# Mutating a minibinder against a Streptomyces activator domain

The target, a bacterial transcriptional activator domain-containing protein from Streptomyces (possibly just one domain): MAAVGAALAHYRGPFAQGGGYLWADTVREHLGMKATDAALRLARQAEQVEASPRERDAVLTLLEHLGAIHPDHERLAQHAIRLYQACGRNDAARHTYTRLARHLSDLGLEPEPATQALNTPRTRQTR

The starting 86-residue minibinder: SNEDDELDPTVTLRVRRIEPGIYAGNLDVSSPDGESLRMRVEVRLEDDVLVILRYEQDSSDPALSFEELSPTFLIMMYAEIAEQQN

The predicted pose of the binder on its target:
């Protein structure tokens, strides 16, 4: 009961609702979606050649935070990988890919081909 | 579609520069049922990072806390500030 209930209690479906419960979860979900969309817009801007290293680092901090909350979100991971690579931080990019792949594997999935292509060493070795 | 999708909140974010490098963000969330959340934060932009100077919150639901929502709020503010500068 308690162990099974703990897993189900984490999922607060209709049977577990209280007074303000649905409202708070709705707000969390809606704001989370808006923040994710905002971070993706920032990431596309930071990937442009004109973006400063400081701007890229700031956006990476946001993507790392959101990636910890949404570890199976491929678009967030893709952008973080690209930004790490643009900053020359290829070990961090590889770590980010590995973490995503591990989370997806736990779900019986694997990264999309576009994501896998980012993990291939590209032009880093041509410096 | 309408009021019954209705558990969808109305979300408004306004961001205003109050001094060079200092911004105020106002996040208003409301529902037709009268539930509401209002958060105001003042931040300093230092080296492309927002540093919270102060905040206040007024919520009809005490389960919603600034500590939990502030990372989300700050991400939205940062994006808005970046758009205003470009």
């Amino acid at each position: 009961m308690a162990a099974v209930g703990a897993a189900l209690a984490h999922y607060r479906g209709p049977f577990a609702q209280g007074g303000g419960y649905l409202w708070a979860d709705t707000v969390r979900e809606h704001l989370g979606m808006k923040a994710t969309d905002a971070a993706l817009r920032l990431a596309r801007q930071a990937e442009q050649v004109e973006a400063s290293p400081r701007e890229r680092d700031a956006v990476l901090t946001l993507l790392e935070h959101l990636g910890a909350i949404h570890p199976d979100h491929e678009r967030l991971a893709q952008h973080a990988i690209r930004l790490y690579q643009a900053c020359g931080r290829n070990d961090a990019a590889r770590h980010t890919y590995t973490r995503l792949a591990r989370h997806l594997s736990d779900l019986g999935l694997e990264p999309e081909p576009a994501t896998q292509a980012l993990n291939t060493p590209r032009t880093r070795q041509t410096r | 579609s309408n009021e019954d999708d209705e558990l969808d909140p109305t979300v408004t974010l306004r961001v205003r520069r109050i001094e060079p490098g200092i911004y105020a963000g106002n996040l208003d969330v409301s529902s037709p049922d009268g539930e509401s959340l209002r958060m105001r934060v003042e931040v300093r932009l230092e080296d492309d990072v927002l540093v919270i100077l102060r905040y206040e919150q007024d919520s009809s639901d005490p389960a919603l806390s600034f500590e939990e929502l502030s990372p989300t709020f700050l991400i939205m503010m940062y994006a808005e500030i970046a758009e205003q500068q470009n």

The site is mostly helical. Target Trp23, Val27 and Leu31 form a nonpolar surface facing the binder's strands and loops, while target Ala35, Ala38, Ala39, Leu42, Leu62 and Leu66 meet its helix. Target Arg28, Arg41 and Arg54 offer positive charges.

All structures and binding outcomes here come from computer prediction, not experiment. Each mutant is made from, and compared with, the parent sequence: the best binder so far.

## Mutant 1

What does S31L/D61Y do, in a binder strand and loop?

Prediction: Binding is much weaker. Both positions still touch target Trp23, but Tyr61 lacks the aspartate's contact with target Gly20, and binder Glu35 leaves Trp23. The larger side chains may crowd the tryptophan.

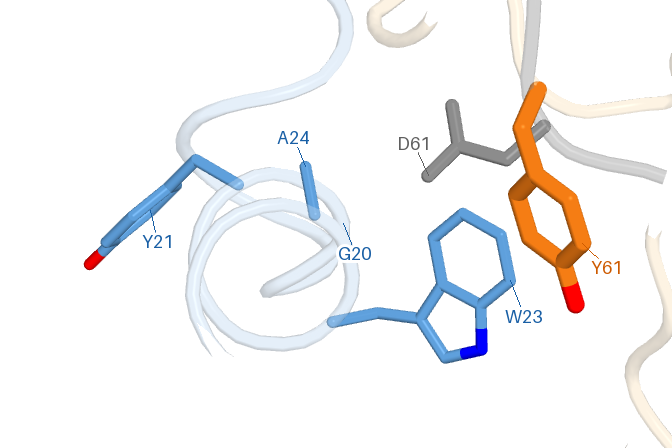
D61Y near target Gly20 and Trp23, with the old side chain gray, the new one orange and target residues blue. These views use one predicted model apiece and draw its polar contacts as dashes; the text follows the consensus of the predictions, so the two can differ.

## Mutant 2

How does A63V/Y78V fare?

Prediction: Binding is about the same. The loop's backbone hydrogen bond from position 63 to target Arg28 disappears. On the helix, Val78 keeps target Leu42 but no longer reaches Ala58 or Leu62. Neither the bond nor the ring seems essential.

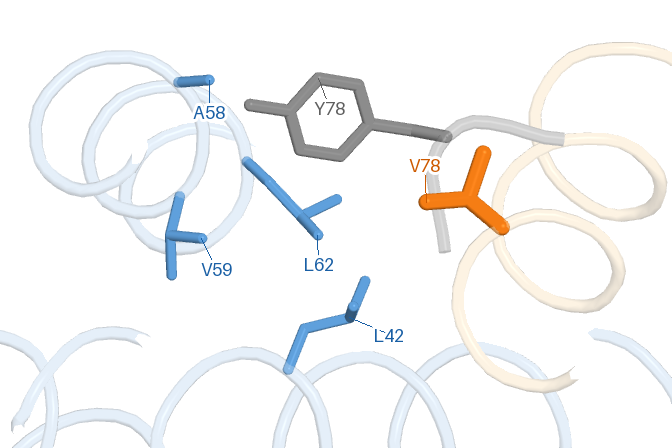
Y78V beside target Leu42, Ala58 and Leu62.

## Mutant 3

What follows from E68D/T72L in the binder helix?

Prediction: Little changes in binding. The shorter Asp68 keeps the salt bridge to target Arg28 but loses its packing there. Leu72 adds target Tyr11 and Gly32 to the threonine's partners, Leu31 and Ala35. Gains and losses may cancel.

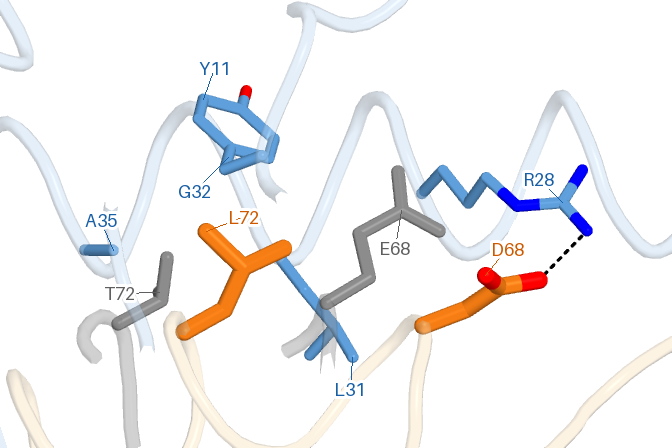
T72L and E68D with target Tyr11, Arg28, Leu31 and Ala35.

## Mutant 4

What is the effect of A63G/I75N?

Prediction: Binding is far weaker, with no reliable bound structure. Binder Ile75 normally nestles among target Ala35, Ala39, Leu62 and Leu66, poor surroundings for a polar amide. Since mutant 2 manages without the hydrogen bond at 63, I75N is the likelier cause, though glycine could also loosen the loop.

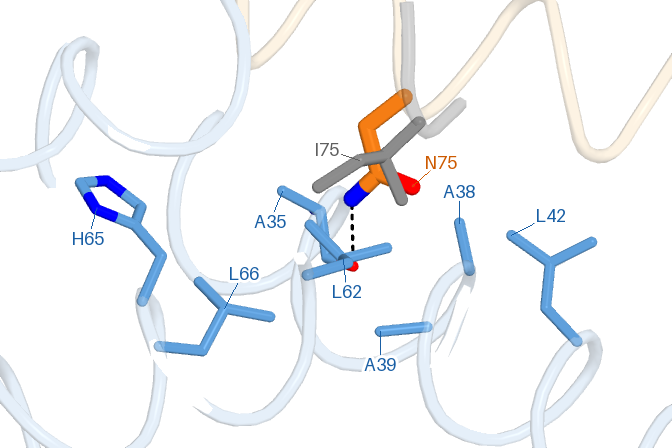
I75N among target Ala35, Ala39, Leu62 and Leu66.

## Mutant 5

Where does E35M/Y78F leave the binder?

Prediction: It binds much like the parent sequence. Met35 lies against target Trp23 as glutamate does, and Phe78 retains target Leu42, Ala58 and Leu62. The tyrosine's hydroxyl appears dispensable on this nonpolar patch.

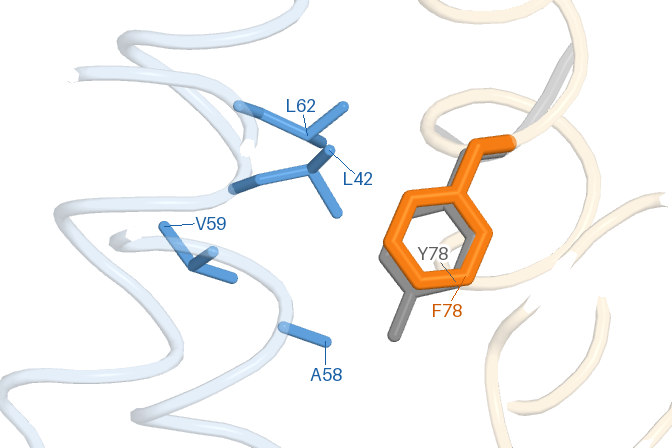
Y78F against target Leu42, Ala58 and Leu62.

## Mutant 6

What happens in the binder's loops with P9I/L64Y?

Prediction: Binding becomes much weaker. Ile9 keeps target Thr26 and His30 but loses Trp23. Tyr64 keeps target Ala24 and Val27, trading Arg28 for Trp23. The ring may fit less well than leucine, but either mutation could be responsible.

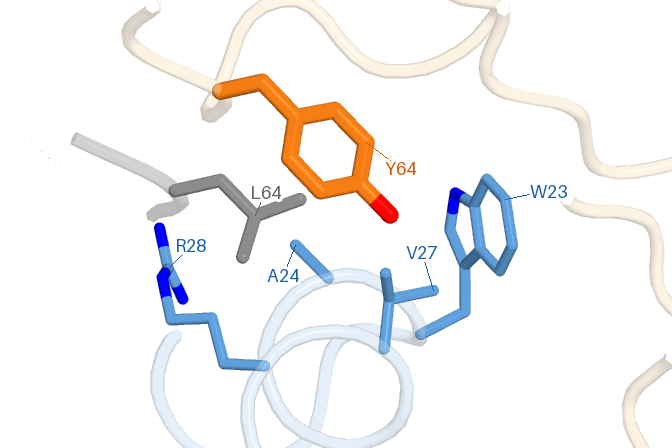
L64Y near target Trp23, Ala24, Val27 and Arg28.

## Mutant 7

How does the complex respond to D48S/M76V?

Prediction: Binding is far weaker, and the binder's placement is uncertain. In the parent sequence, loop residue Asp48 touches target Arg54, and helix residue Met76 lies on target Lys34 and Ala35. Both replacements are smaller, and valine also favors helices less, which may contribute.

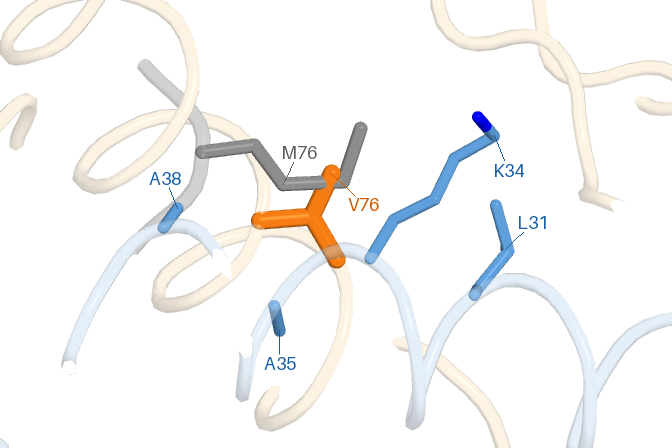
M76V, overlaid on the parent's pose, near target Lys34 and Ala35.

## Mutant 8

What does L27M/E35I do in the binder's strands?

Prediction: The mutant binds more weakly. Met27 still meets target Leu31 and Ile35 still meets target Trp23, but the binder shifts, separating its Ser31 from Trp23 and its Asp47 from target Arg54. Altered side-chain shapes may disturb how it sits.

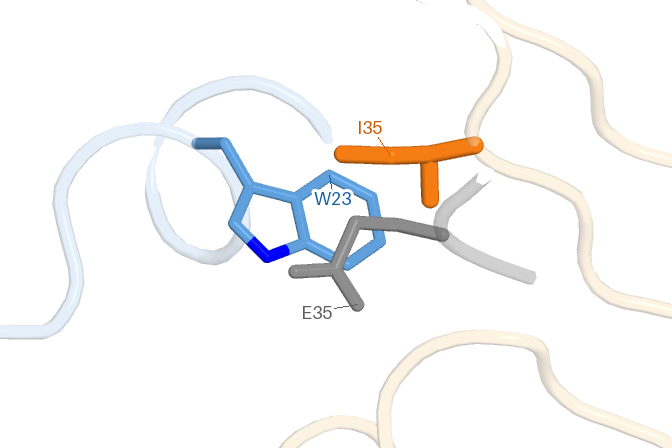
E35I beside target Trp23.

## Mutant 9

What comes of L69K/M76L in the helix?

Prediction: Weaker binding results. Leu76 preserves methionine's contacts, but Lys69 abandons target Leu31, and neighboring binder Glu68 loses its salt bridge to target Arg28. A positive charge probably suits this spot, near a leucine and an arginine, poorly.

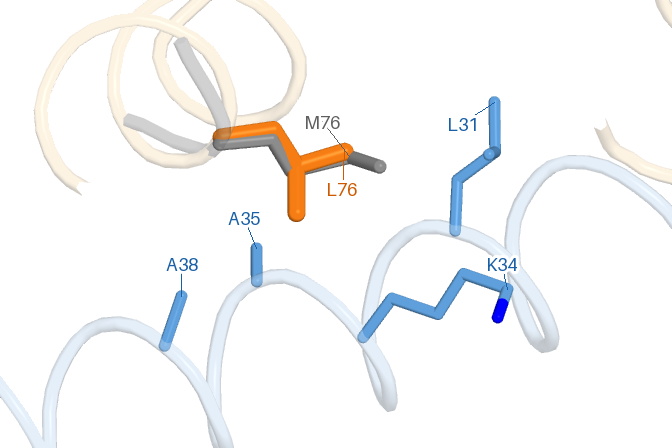
M76L near target Lys34 and Ala35, with the old binder overlaid on the new pose.

## Mutant 10

How does V29F/L64R compare?

Prediction: It binds much more weakly. The binder shifts, and strand position 29 exchanges target Trp23 for Thr26 and Val27. Arg64 lacks leucine's contacts with target Val27 and Arg28. Added bulk and repulsion between arginines are both plausible causes.

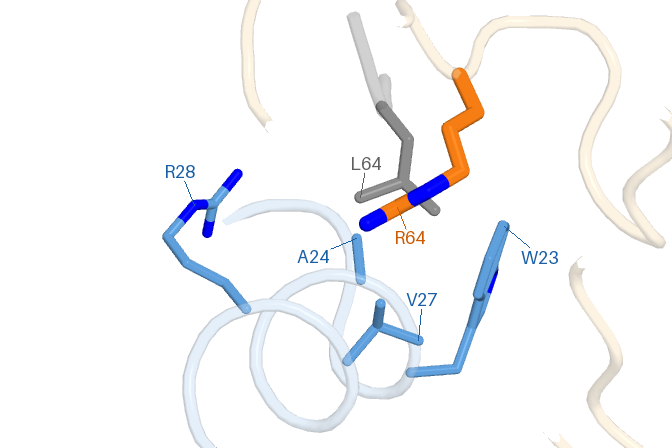
L64R with target Trp23, Ala24, Val27 and Arg28.

## Mutant 11

What about L64F/M76I?

Prediction: Binding is weaker. Phe64 keeps leucine's partners and adds target Trp23, while Ile76 keeps methionine's. However, binder Val11 loses target Leu31 and Lys34, and binder Pro9 loses target His30. A local gain may come at the expense of fit elsewhere.

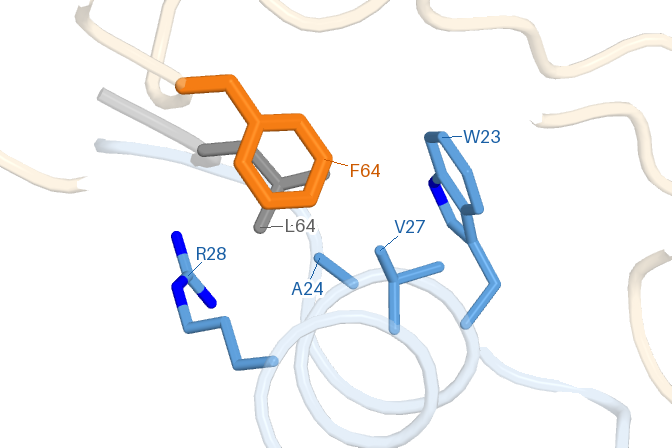
L64F against target Trp23, Ala24, Val27 and Arg28.

## Mutant 12

What does E6Y/D48F do in the binder's loops?

Prediction: Binding is stronger, and this becomes the parent sequence. Position 6 has no lasting target contact before or after. Phe48 extends beyond target Arg54 to Glu55 and Ala58. Its broad ring, covering nonpolar parts of these residues, is the likelier source of the gain.

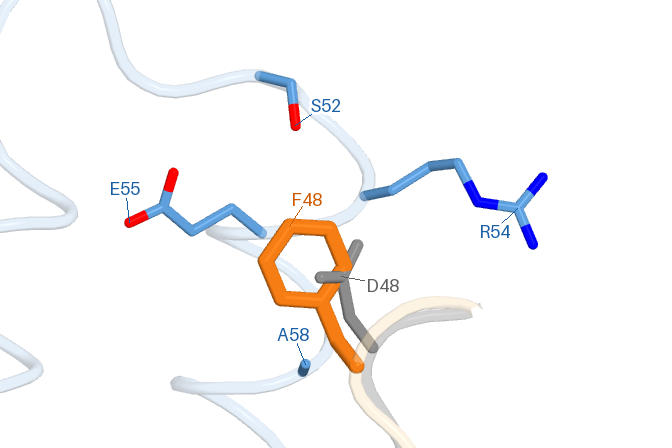
D48F beside target Arg54, Glu55 and Ala58.

## Mutant 13

What is the result of E35D/F48H?

Prediction: Binding holds roughly level, so the parent sequence stays. Asp35 still touches target Trp23. His48 retains target Arg54 and Glu55 but not Ala58, suggesting that a smaller, more polar ring can also serve.

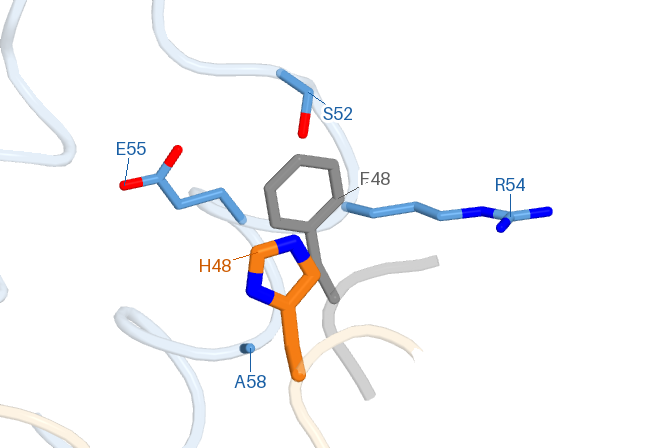
F48H beside target Arg54, Glu55 and Ala58.

## Mutant 14

How does the binder fare with L37K/D47E?

Prediction: It binds more weakly. Strand residue Leu37 grazes target Trp23, Val27 and Leu31, whereas lysine grazes only Trp23. Glu47 keeps the salt bridge to target Arg54 but loses the packing. Placing a charge beside the nonpolar surface may be the greater cost.

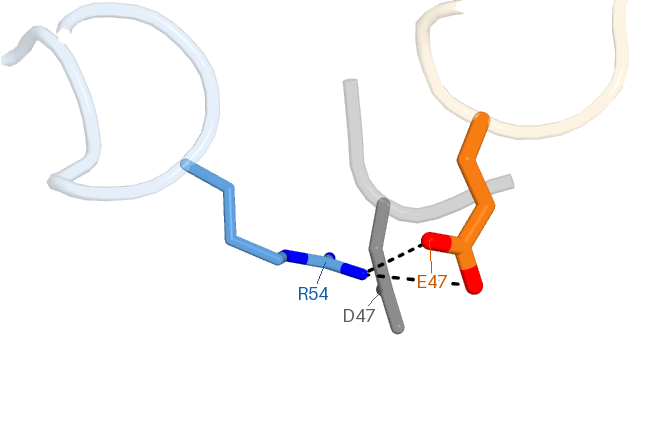
D47E facing target Arg54.

## Mutant 15

What follows from P9N/S31G?

Prediction: Stronger binding makes this the parent sequence. Proline's packing on target Trp23, Thr26 and His30 gives way to hydrogen bonds from Asn9 to Trp23 and Thr26, while Gly31 only brushes Trp23. Binder Asp4 gains a salt bridge to target Lys34, and binder Tyr6 a hydrogen bond to target Glu29. The N-terminal loop seems to find a better polar fit.

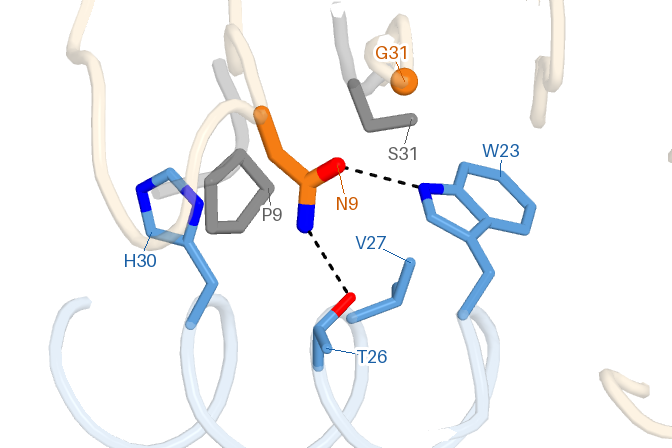
P9N and S31G around target Trp23, Thr26 and His30.

## Mutant 16

What does G31S/A79L change?

Prediction: Binding is essentially unchanged, and the parent sequence is kept. Ser31 restores packing on target Trp23, and Leu79 on the helix adds target Arg41 to Ala38 and Leu42. Binder Tyr6 loses target Glu29. Serine's harmless return hints that Asn9 drives the preceding gain.

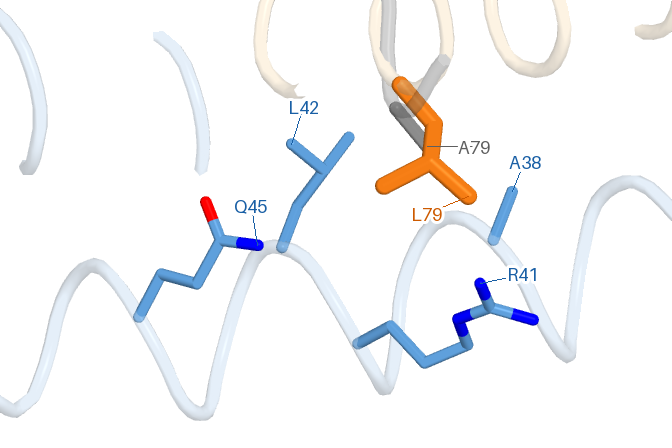
A79L near target Ala38, Arg41 and Leu42.

## Mutant 17

What happens with D47S/L64T?

Prediction: Binding is far weaker, with no dependable bound arrangement. Serine cannot form Asp47's salt bridge to target Arg54. Threonine is smaller and more polar than Leu64, which spans target Trp23, Ala24, Val27 and Arg28. Either loss could matter.

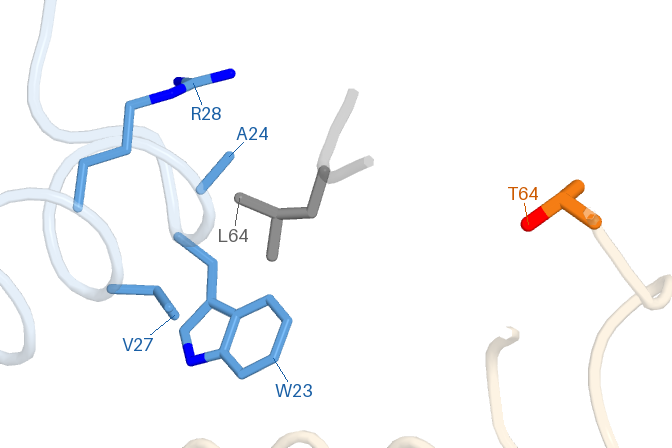
L64T, overlaid on the parent's pose, near target Trp23, Ala24, Val27 and Arg28.

## Mutant 18

How does S36V/T72D affect the complex?

Prediction: The mutant binds more strongly and becomes the parent sequence. Val36, like serine, only skims target Trp23, and Asp72 keeps threonine's contacts with target Leu31 and Ala35. These contacts do not explain the gain, although valine generally suits a strand.

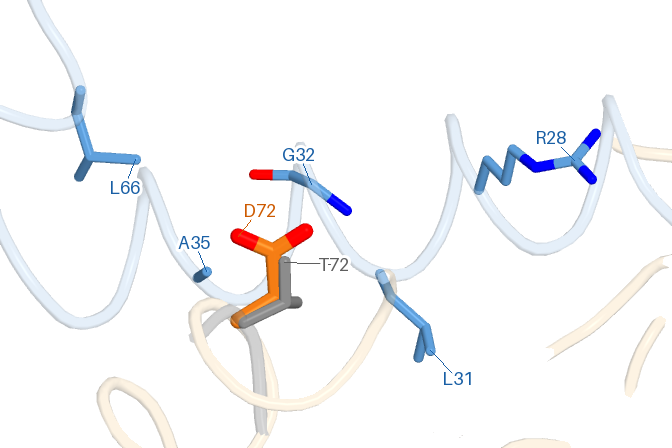
T72D near target Arg28, Leu31 and Ala35, with the old binder overlaid on the new pose.

## Mutant 19

What does E68P/E83Q do to the helix's contacts?

Prediction: Binding is much weaker. The salt bridges to target Arg28 and Arg41 both vanish, and Pro68 touches target Phe15 instead. The binder shifts, and its Asn9 loses the hydrogen bond to target Trp23. Besides the lost charges, proline may distort the helix.

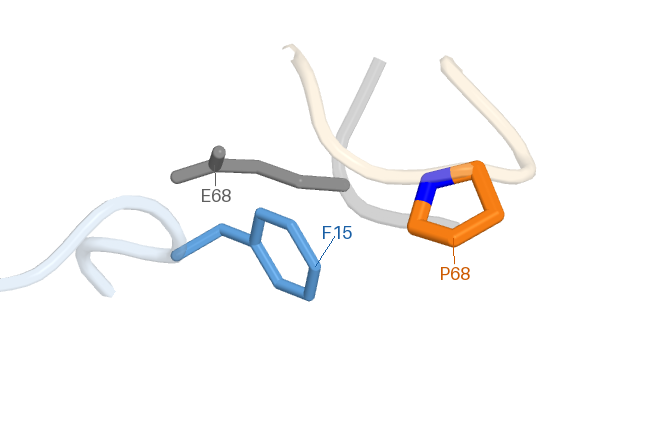
E68P beside target Phe15, with the old binder overlaid on the new pose.

## What this target wants

The best design is mutant 18, carrying E6Y/P9N/S31G/S36V/D48F/T72D: SNEDDYLDNTVTLRVRRIEPGIYAGNLDVSGPDGEVLRMRVEVRLEDFVLVILRYEQDSSDPALSFEELSPDFLIMMYAEIAEQQN

Its modelled interface is confident, and its predicted binding is much stronger than the starting binder's.

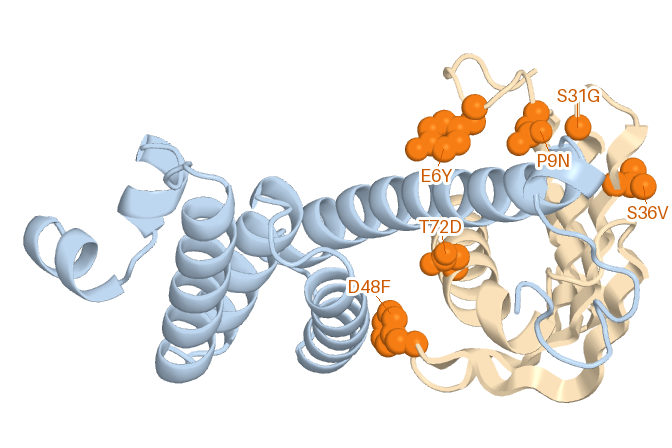
The final complex, with the target pale blue, the binder pale orange and side chains that differ from the start as orange spheres.

Because the mutations come in pairs, individual preferences remain inferences. The predictions favor a nonpolar center: binder Ile75 in the target's alanine and leucine pocket, Leu64 across target Trp23 to Arg28, Leu69 on target Leu31, and Met76 on target Lys34 and Ala35. Every mutant replacing Leu64 or Met76 has weaker predicted binding.

Around this center, the predictions favor acidic binder residues at 47, 68 and 83, facing target Arg54, Arg28 and Arg41 respectively. They also favor a ring at binder position 48, a hydrogen-bonding asparagine at 9, and Val36 together with Asp72. Binder positions 35, 78 and 79 appear more tolerant.

The changes they disfavor in the binder are extra bulk around target Trp23, a polar residue at 75, positive charges at 37, 64 or 69, and proline at 68.